Interviewer: The target is a YhcH/YjgK/YiaL family protein from Actinomycetes.

Target sequence: MIIDTLDHRSRYADIPGLAEILDTIMGLGTDVEPGTIELAEEIGAVNIFSYDAADPEVKTQFEAHRRFADVHVVLEGEETIKLAALDALTPATEFDEETDFGLHKGPTTVTVNLQPGWFVVAFPNDAHLPGVWTDGPSRVLKAVGKLRVA

Starting minibinder: QKTRKEKEKELSEQLAKSLEEAEKVVEALLKAGDKEAAEKYFLAFANDFHDILAKYQNAGFDASEFQQKAQELKNEIKSQ

Backbone model:
């Protein structure tokens, strides 16, 4: 996993497609509409959402992906993203190849308060539980890059 | 292989069905005056609902309307 500030993104220039994902996200204003920005096929896409962060007592399962790494950036507001090593968790669902998605349950290992100016990269072995609130209900404008890795 | 449109339709139908069932159950419990049961039911519903939402959002689909409807249901319980 990577946890760093957007100002330090040049540290990761050797990861194919990550700079393109991050530069696309950094070009977004807080007035951006929800939707998907498609990039080159070998790179991936940027998904844009607006939502109220969920109660951490209610949203409890970790997601993982096999073909894409997730790039999480909060454009406005804040949220908590929890992470764990995938092999430390128990599958809650069978993996869905069509959506590149599986859910997992188990203990949190890493907790990040994700605020504007930061980014998190979750590779396929980095199970993650994004979009939960830090200090009570909060509205979030979120960009999630889908970076192809397989 | 399902198209993006077919995947969106399947997941949105699961979300809509889950919400419809929750709205009916919560309405019945509130009419019976059982706010505590409505709160317990909503917690279980919301847990399962967020699992479907996570899959929907991962596919790049906008979940805003579904999230708003779930929040309105929570607010209805609180207002009782």
């Amino acid at each position: 996993m990577i946890i760093d500030t957007l100002d330090h993104r040049s540290r990761y220039a050797d990861i194919p497609g990550l700079a393109e994902i991050l530069d696309t996200i950094m070009g977004l204003g807080t007035d951006v509409e929800p939707g998907t920005i498609e990039l080159a096929e070998e790179i991936g896409a940027v998904n844009i959402f607006s939502y109220d962060a969920a109660d951490p007592e209610v949203k409890t399962q970790f997601e993982a992906h096999r073909r894409f790494a997730d790039v999480h950036v909060v454009l406005e507001g804040e949220e908590t993203i929890k992470l764990a090593a995938l092999d430390a968790l128990t599958p809650a669902t069978e993996f869905d190849e069509e959506t590149d998605f599986g859910l997992h349950k188990g203990p949190t290992t890493v907790t990040v308060n994700l605020q504007p100016g930061w980014f998190v990269v979750a590779f396929p072995n980095d199970a993650h539980l994004p979009g939960v609130w830090t200090d009570g209900p909060s509205r979030v404008l979120k960009a999630v890059g889908k970076l192809r890795v397989a | 292989q399902k198209t993006r449109k077919e995947k969106e339709k399947e997941l949105s139908e699961q979300l809509a069905k889950s919400l419809e069932e929750a709205e009916k159950v919560v309405e019945a419990l509130l009419k019976a005056g059982d706010k505590e049961a409505a709160e317990k039911y909503f917690l279980a519903f919301a847990n399962d609902f967020h699992d479907i939402l996570a899959k929907y959002q991962n596919a790049g689909f906008d979940a805003s309307e579904f999230q708003q409807k779930a929040q309105e249901l929570k607010n209805e319980i609180k207002s009782q």

All structures and binding effects here are predictions from modelled interfaces, not measurements.

The first trial makes H50Y and Q67T in the binder, where H50 rests against target K59 and Q67 against target Y51. What happens?

Designer: The pair is predicted to strengthen binding and becomes the current lead. Y50 spreads across target A54, V58 and K59, while T67 keeps Y51 and hydrogen-bonds to target D52. The larger ring and the new hydrogen bonds could both help.

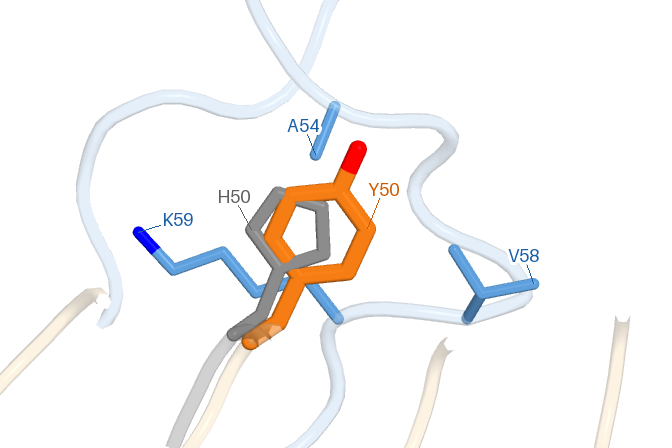
Binder H50Y beside target A54, V58 and K59, with the old side chain gray, the new one orange and target residues blue. In every panel, a dashed line is a polar contact in that particular model; the description keeps to bonds found in a majority of the models.

Interviewer: Next come Q1Y, K55N and G60Y. Q1 grazes target E98, and G60 grazes T36, N47 and F49. K55 lies on target T99 and F101 and forms a salt bridge with D96.

Designer: Computed binding drops sharply, with no reliable pose. Asparagine may be too short to cover F101, or tyrosine too bulky for the glycine's loop.

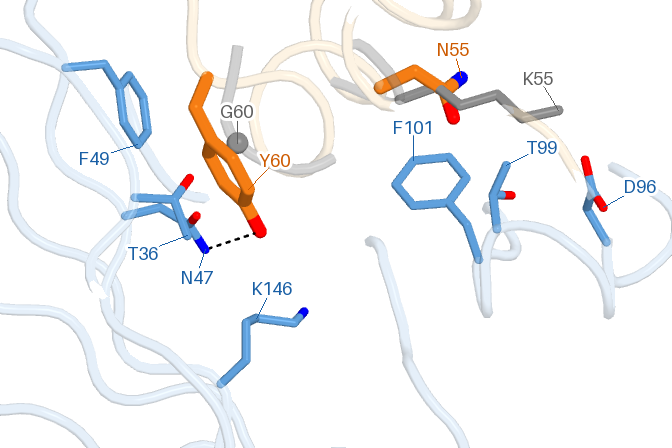
G60Y and K55N with target T36, N47, F49, D96, T99, F101 and K146.

Interviewer: What about D51L with D62L? D51 hydrogen-bonds to target Q61 and touches L103. D62 contacts target P34, F49 and the S50 backbone.

Designer: This is predicted to bind far worse, and its placement is uncertain. Leucine side chains cannot hydrogen-bond, which may be the cost.

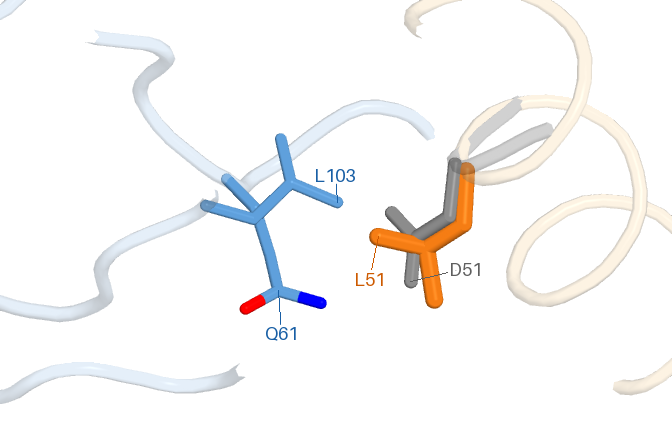
D51L, overlaid on the earlier pose, near target Q61 and L103.

Interviewer: Suppose D51E comes with L43A and Q57A. L43 brushes target V58, and Q57 leans on target F49.

Designer: Predicted binding weakens greatly, without a dependable pose. Glutamate keeps the charge but may overreach Q61, and the alanines remove packing surface.

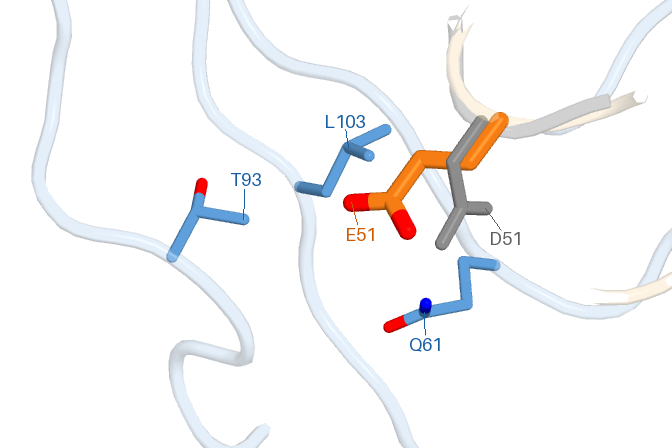
D51E, overlaid on the earlier pose, near target Q61, T93 and L103.

Interviewer: Now N47Q, N58S and A63Y. Binder N47 skims target V58, and A63 skims S50 and Y51. N58 touches target H65 and F101 and hydrogen-bonds to K146 and the T99 backbone.

Designer: Computed binding goes down a long way. S58 keeps F101 and bonds to target E63, but loses H65, T99 and K146, so serine may be too short. Binder Y63 does meet target Y51, and Q47 only grazes target Q61.

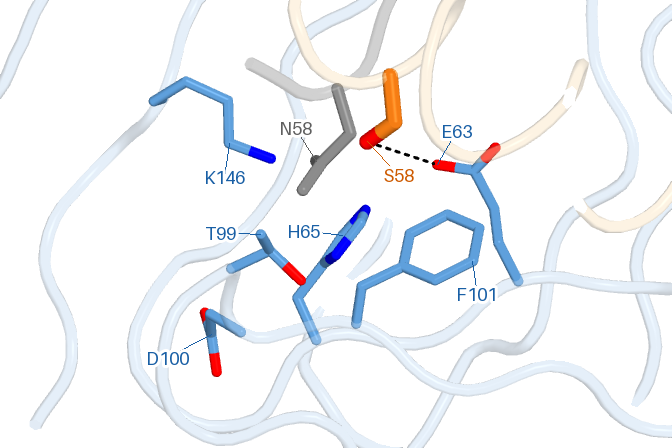
N58S among target E63, H65, T99, D100, F101 and K146.

Interviewer: And Y50L, A54E and A63S? Y50 covers target A54, V58 and K59, the binder's own A54 touches target F101, and A63 makes only light contact.

Designer: They are predicted to weaken binding severely, leaving no trustworthy pose. Losing the broad ring or placing a charge against F101 could explain it.

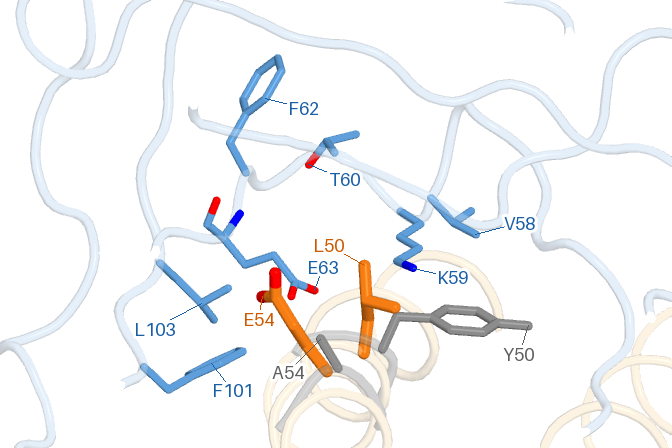
Y50L and A54E, overlaid on the earlier pose, with target V58, K59, T60, F62, E63, F101 and L103.

Interviewer: Another trial pairs D51E with A54L, at the contacts with target Q61, L103 and F101.

Designer: Predicted binding is far worse, and the pose is unresolved. D51E has now appeared in two such variants, which suggests that length matters there, though it is never tested alone.

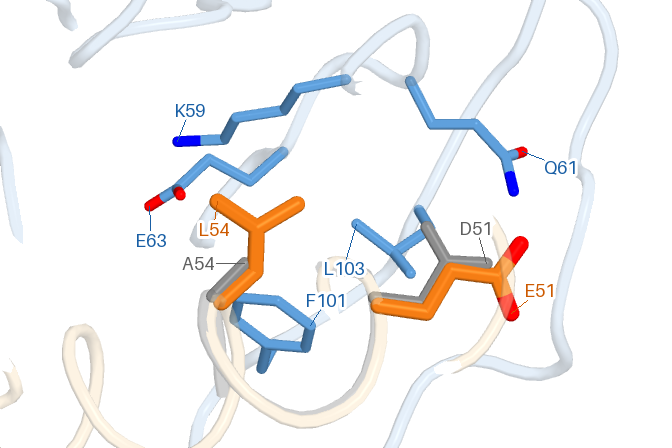
A54L and D51E, overlaid on the earlier pose, with target K59, Q61, E63, F101 and L103.

Interviewer: How do F61W and Q68R fare? F61 lightly touches target F49, and the Q68 backbone hydrogen-bonds to target D52.

Designer: Computed binding goes up, making this the current lead. Both positions keep the same contacts, and binder R4 loses a hydrogen bond to target T36, so the contacts don't explain the gain.

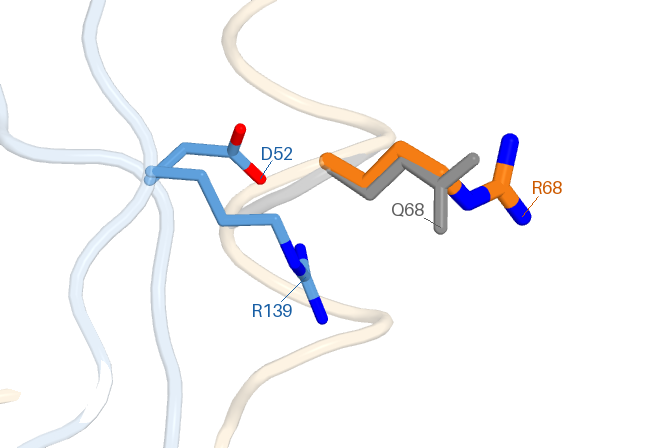
Q68R near target D52 and R139.

Interviewer: Then A59S and R68K. A59 grazes target N47, and R68 has that backbone bond to D52.

Designer: The variant is predicted to bind much worse, with no convincing pose. Lysine keeps both charge and backbone, so the cause is unclear.

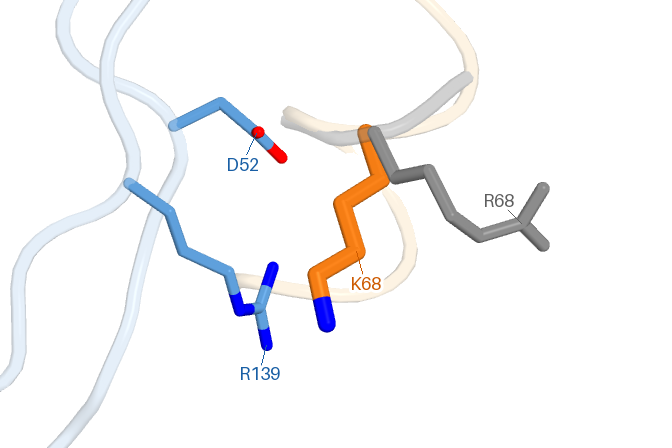
R68K, overlaid on the earlier pose, near target D52 and R139.

Interviewer: What of A59E with A63L, where A63 just reaches target S50?

Designer: Computed binding falls steeply. E59 meets target T99, but L63 finds no steady partner, and binder D62 and S64 lose their hydrogen bonds to the target S50 backbone. The larger side chains may displace that loop.

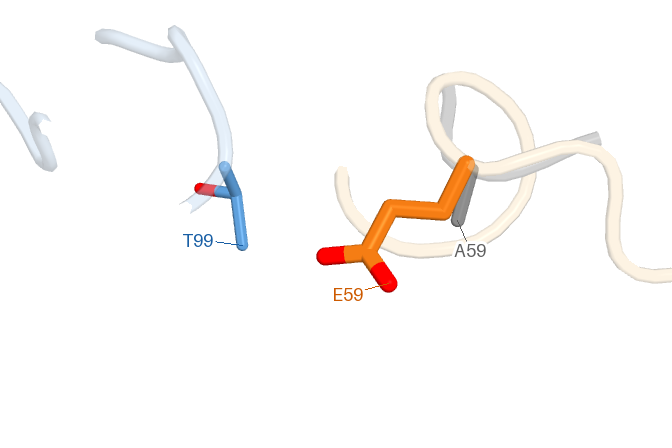
A59E beside target T99.

Interviewer: Next are N58H, S64E and K74Q. N58 sits among target H65, T99, F101 and K146. S64 hydrogen-bonds to target S50 and R139, and K74 forms a salt bridge with target D55.

Designer: Together they are predicted to strengthen binding and become the current lead. H58 keeps the asparagine's partners, lies against K146 and adds a bond to the target D100 backbone. E64 forms a salt bridge with R139, and Q74 hydrogen-bonds to D55, whose salt bridge passes to binder K78. A polar ring plausibly suits this partly aromatic site, but the credit is shared.

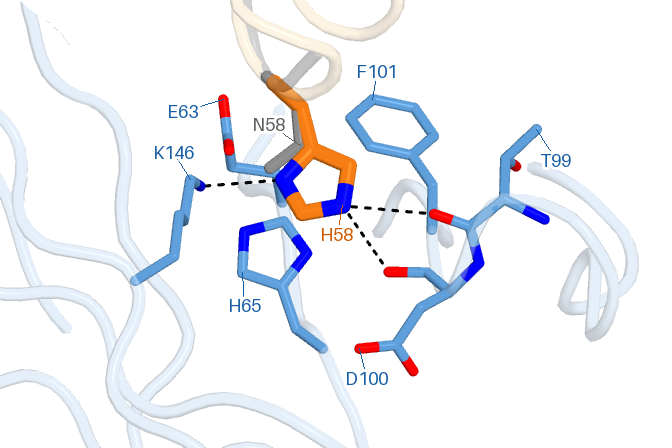
N58H among target E63, H65, T99, D100, F101 and K146.

Interviewer: Consider L43H, G60Q and R68K. L43 now rests on target V58, G60 skims T36 and N47, and R68 skims D52.

Designer: This one is predicted to bind worse. H43 keeps V58, Q60 reaches target N47 and K68 still skims D52. Binder H58 slips off target K146 and binder K7 off E98, which may contribute.

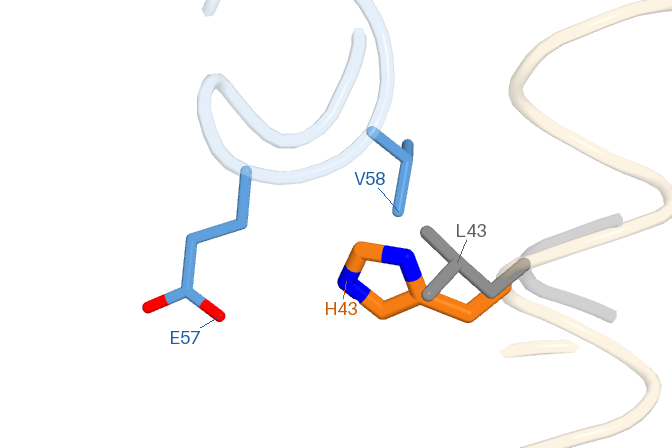
L43H near target E57 and V58.

Interviewer: And L43K with K55Y? L43 contacts target V58, while K55 still has target D96, T99 and F101.

Designer: Computed binding is about the same, so the current lead stays. K43 holds V58, and Y55 covers T99 and F101 without the salt bridge, suggesting that bridge is dispensable. The same H58 and K7 contacts vanish, so their loss alone hardly explains the previous trial.

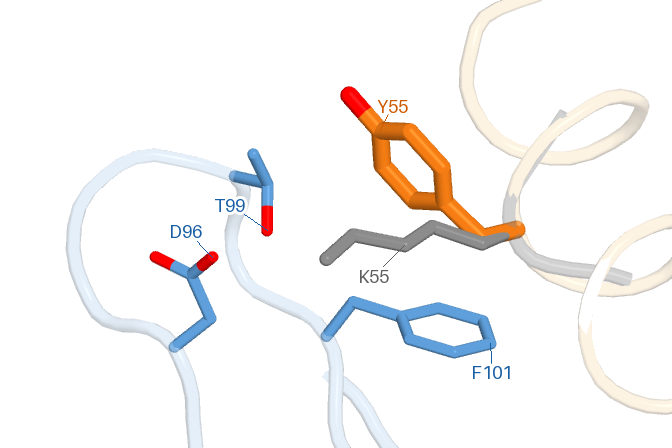
K55Y with target D96, T99 and F101.

Interviewer: K55Y also comes with A46G and L53I. A46 touches target V58, and L53 has no steady target contact.

Designer: This combination is predicted to bind better and becomes the current lead. Y55 again covers T99 and F101, and I53 stays off the target. G46 eases away from V58, while binder N47 gains a hydrogen bond to the V58 backbone. Perhaps glycine makes room, but nothing isolates that effect.

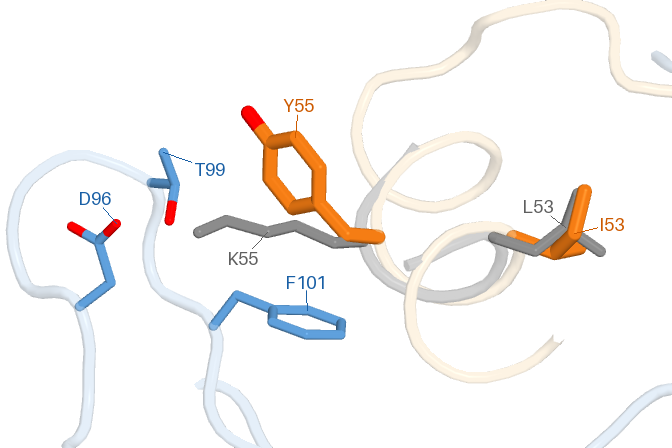
K55Y and L53I, shown with target D96, T99 and F101.

Interviewer: What about K7L, T67S and Q71L? K7 grazes target T99, T67 engages Y51 and D52, and Q71 lies against D52, W133 and P137.

Designer: Predicted binding hardly moves, and they are not kept. L7 has no steady contact, S67 retains Y51 and the D52 backbone bond, and L71 keeps the glutamine's partners. Preserving the main contacts may be enough.

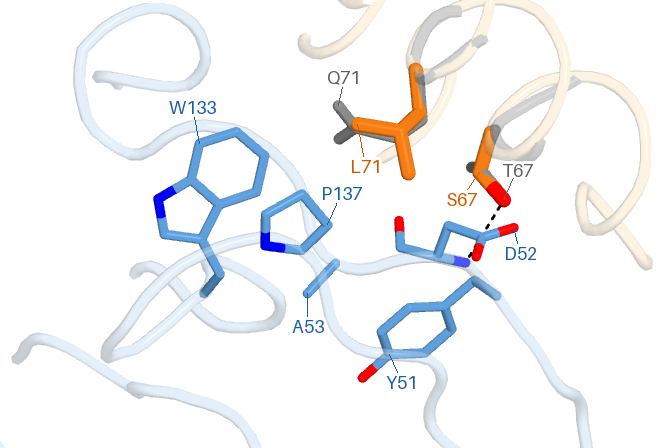
Q71L and T67S with target Y51, D52, A53, W133 and P137.

Interviewer: Now A54L and R68F. Binder A54 touches target F101, and R68 sits near the like charge of target R139.

Designer: Computed binding is essentially unchanged, so neither is carried forward. L54 reaches target K59, F101 and P130, and F68 rests on target D52. Leucine apparently fits in this design, which casts more suspicion on D51E in their earlier pairing.

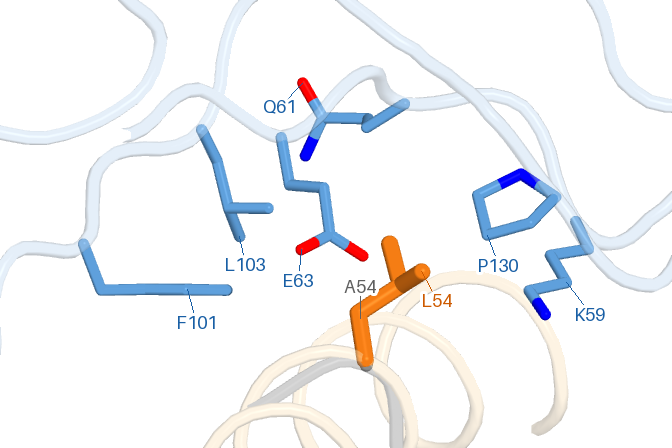
A54L among target K59, Q61, E63, F101, L103 and P130.

Interviewer: Which design comes out best overall?

Designer: The lead carrying A46G, H50Y, L53I, K55Y, N58H, F61W, S64E, Q67T, Q68R and K74Q. It has a confidently modelled interface and is predicted to bind far better than the start.

Final sequence: QKTRKEKEKELSEQLAKSLEEAEKVVEALLKAGDKEAAEKYFLAFGNDFYDIIAYYQHAGWDAEEFTRKAQELQNEIKSQ

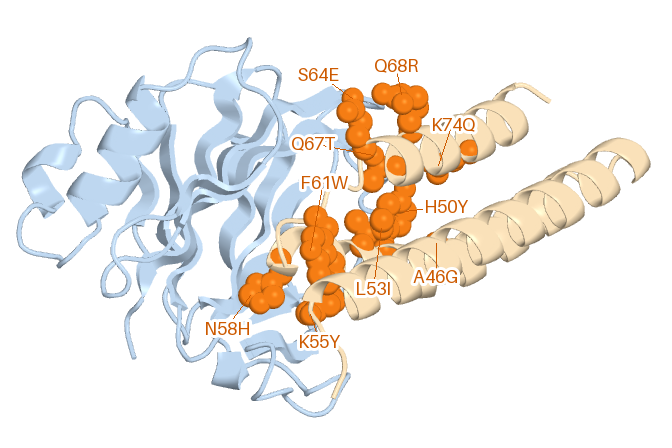
The final complex, with the target pale blue, the binder pale orange and changed side chains as orange spheres.

Interviewer: What does this target want from a binder?

Designer: The predictions favor a second helix that combines rings with well-placed hydrogen bonds. Binder Y50 covers target V58 and K59, and D51 reaches target Q61. Target F101 is met by alanine or leucine at 54, tyrosine or lysine at 55, and histidine at 58, which also bonds to target T99 and K146. Binder N47 holds the V58 backbone, and Q57 rests on target F49.

On the third helix, they favor a small hydroxyl side chain at 67 for target Y51 and D52, glutamine or leucine at 71 against target W133 and P137, and a polar partner at 74 for target D55.

They disfavor variants that replace D51, shorten 50, 55 or 58, put a charge at 54, or alter 59, 60, 62 or 63. Each warning comes from combined substitutions, so none convicts a single residue.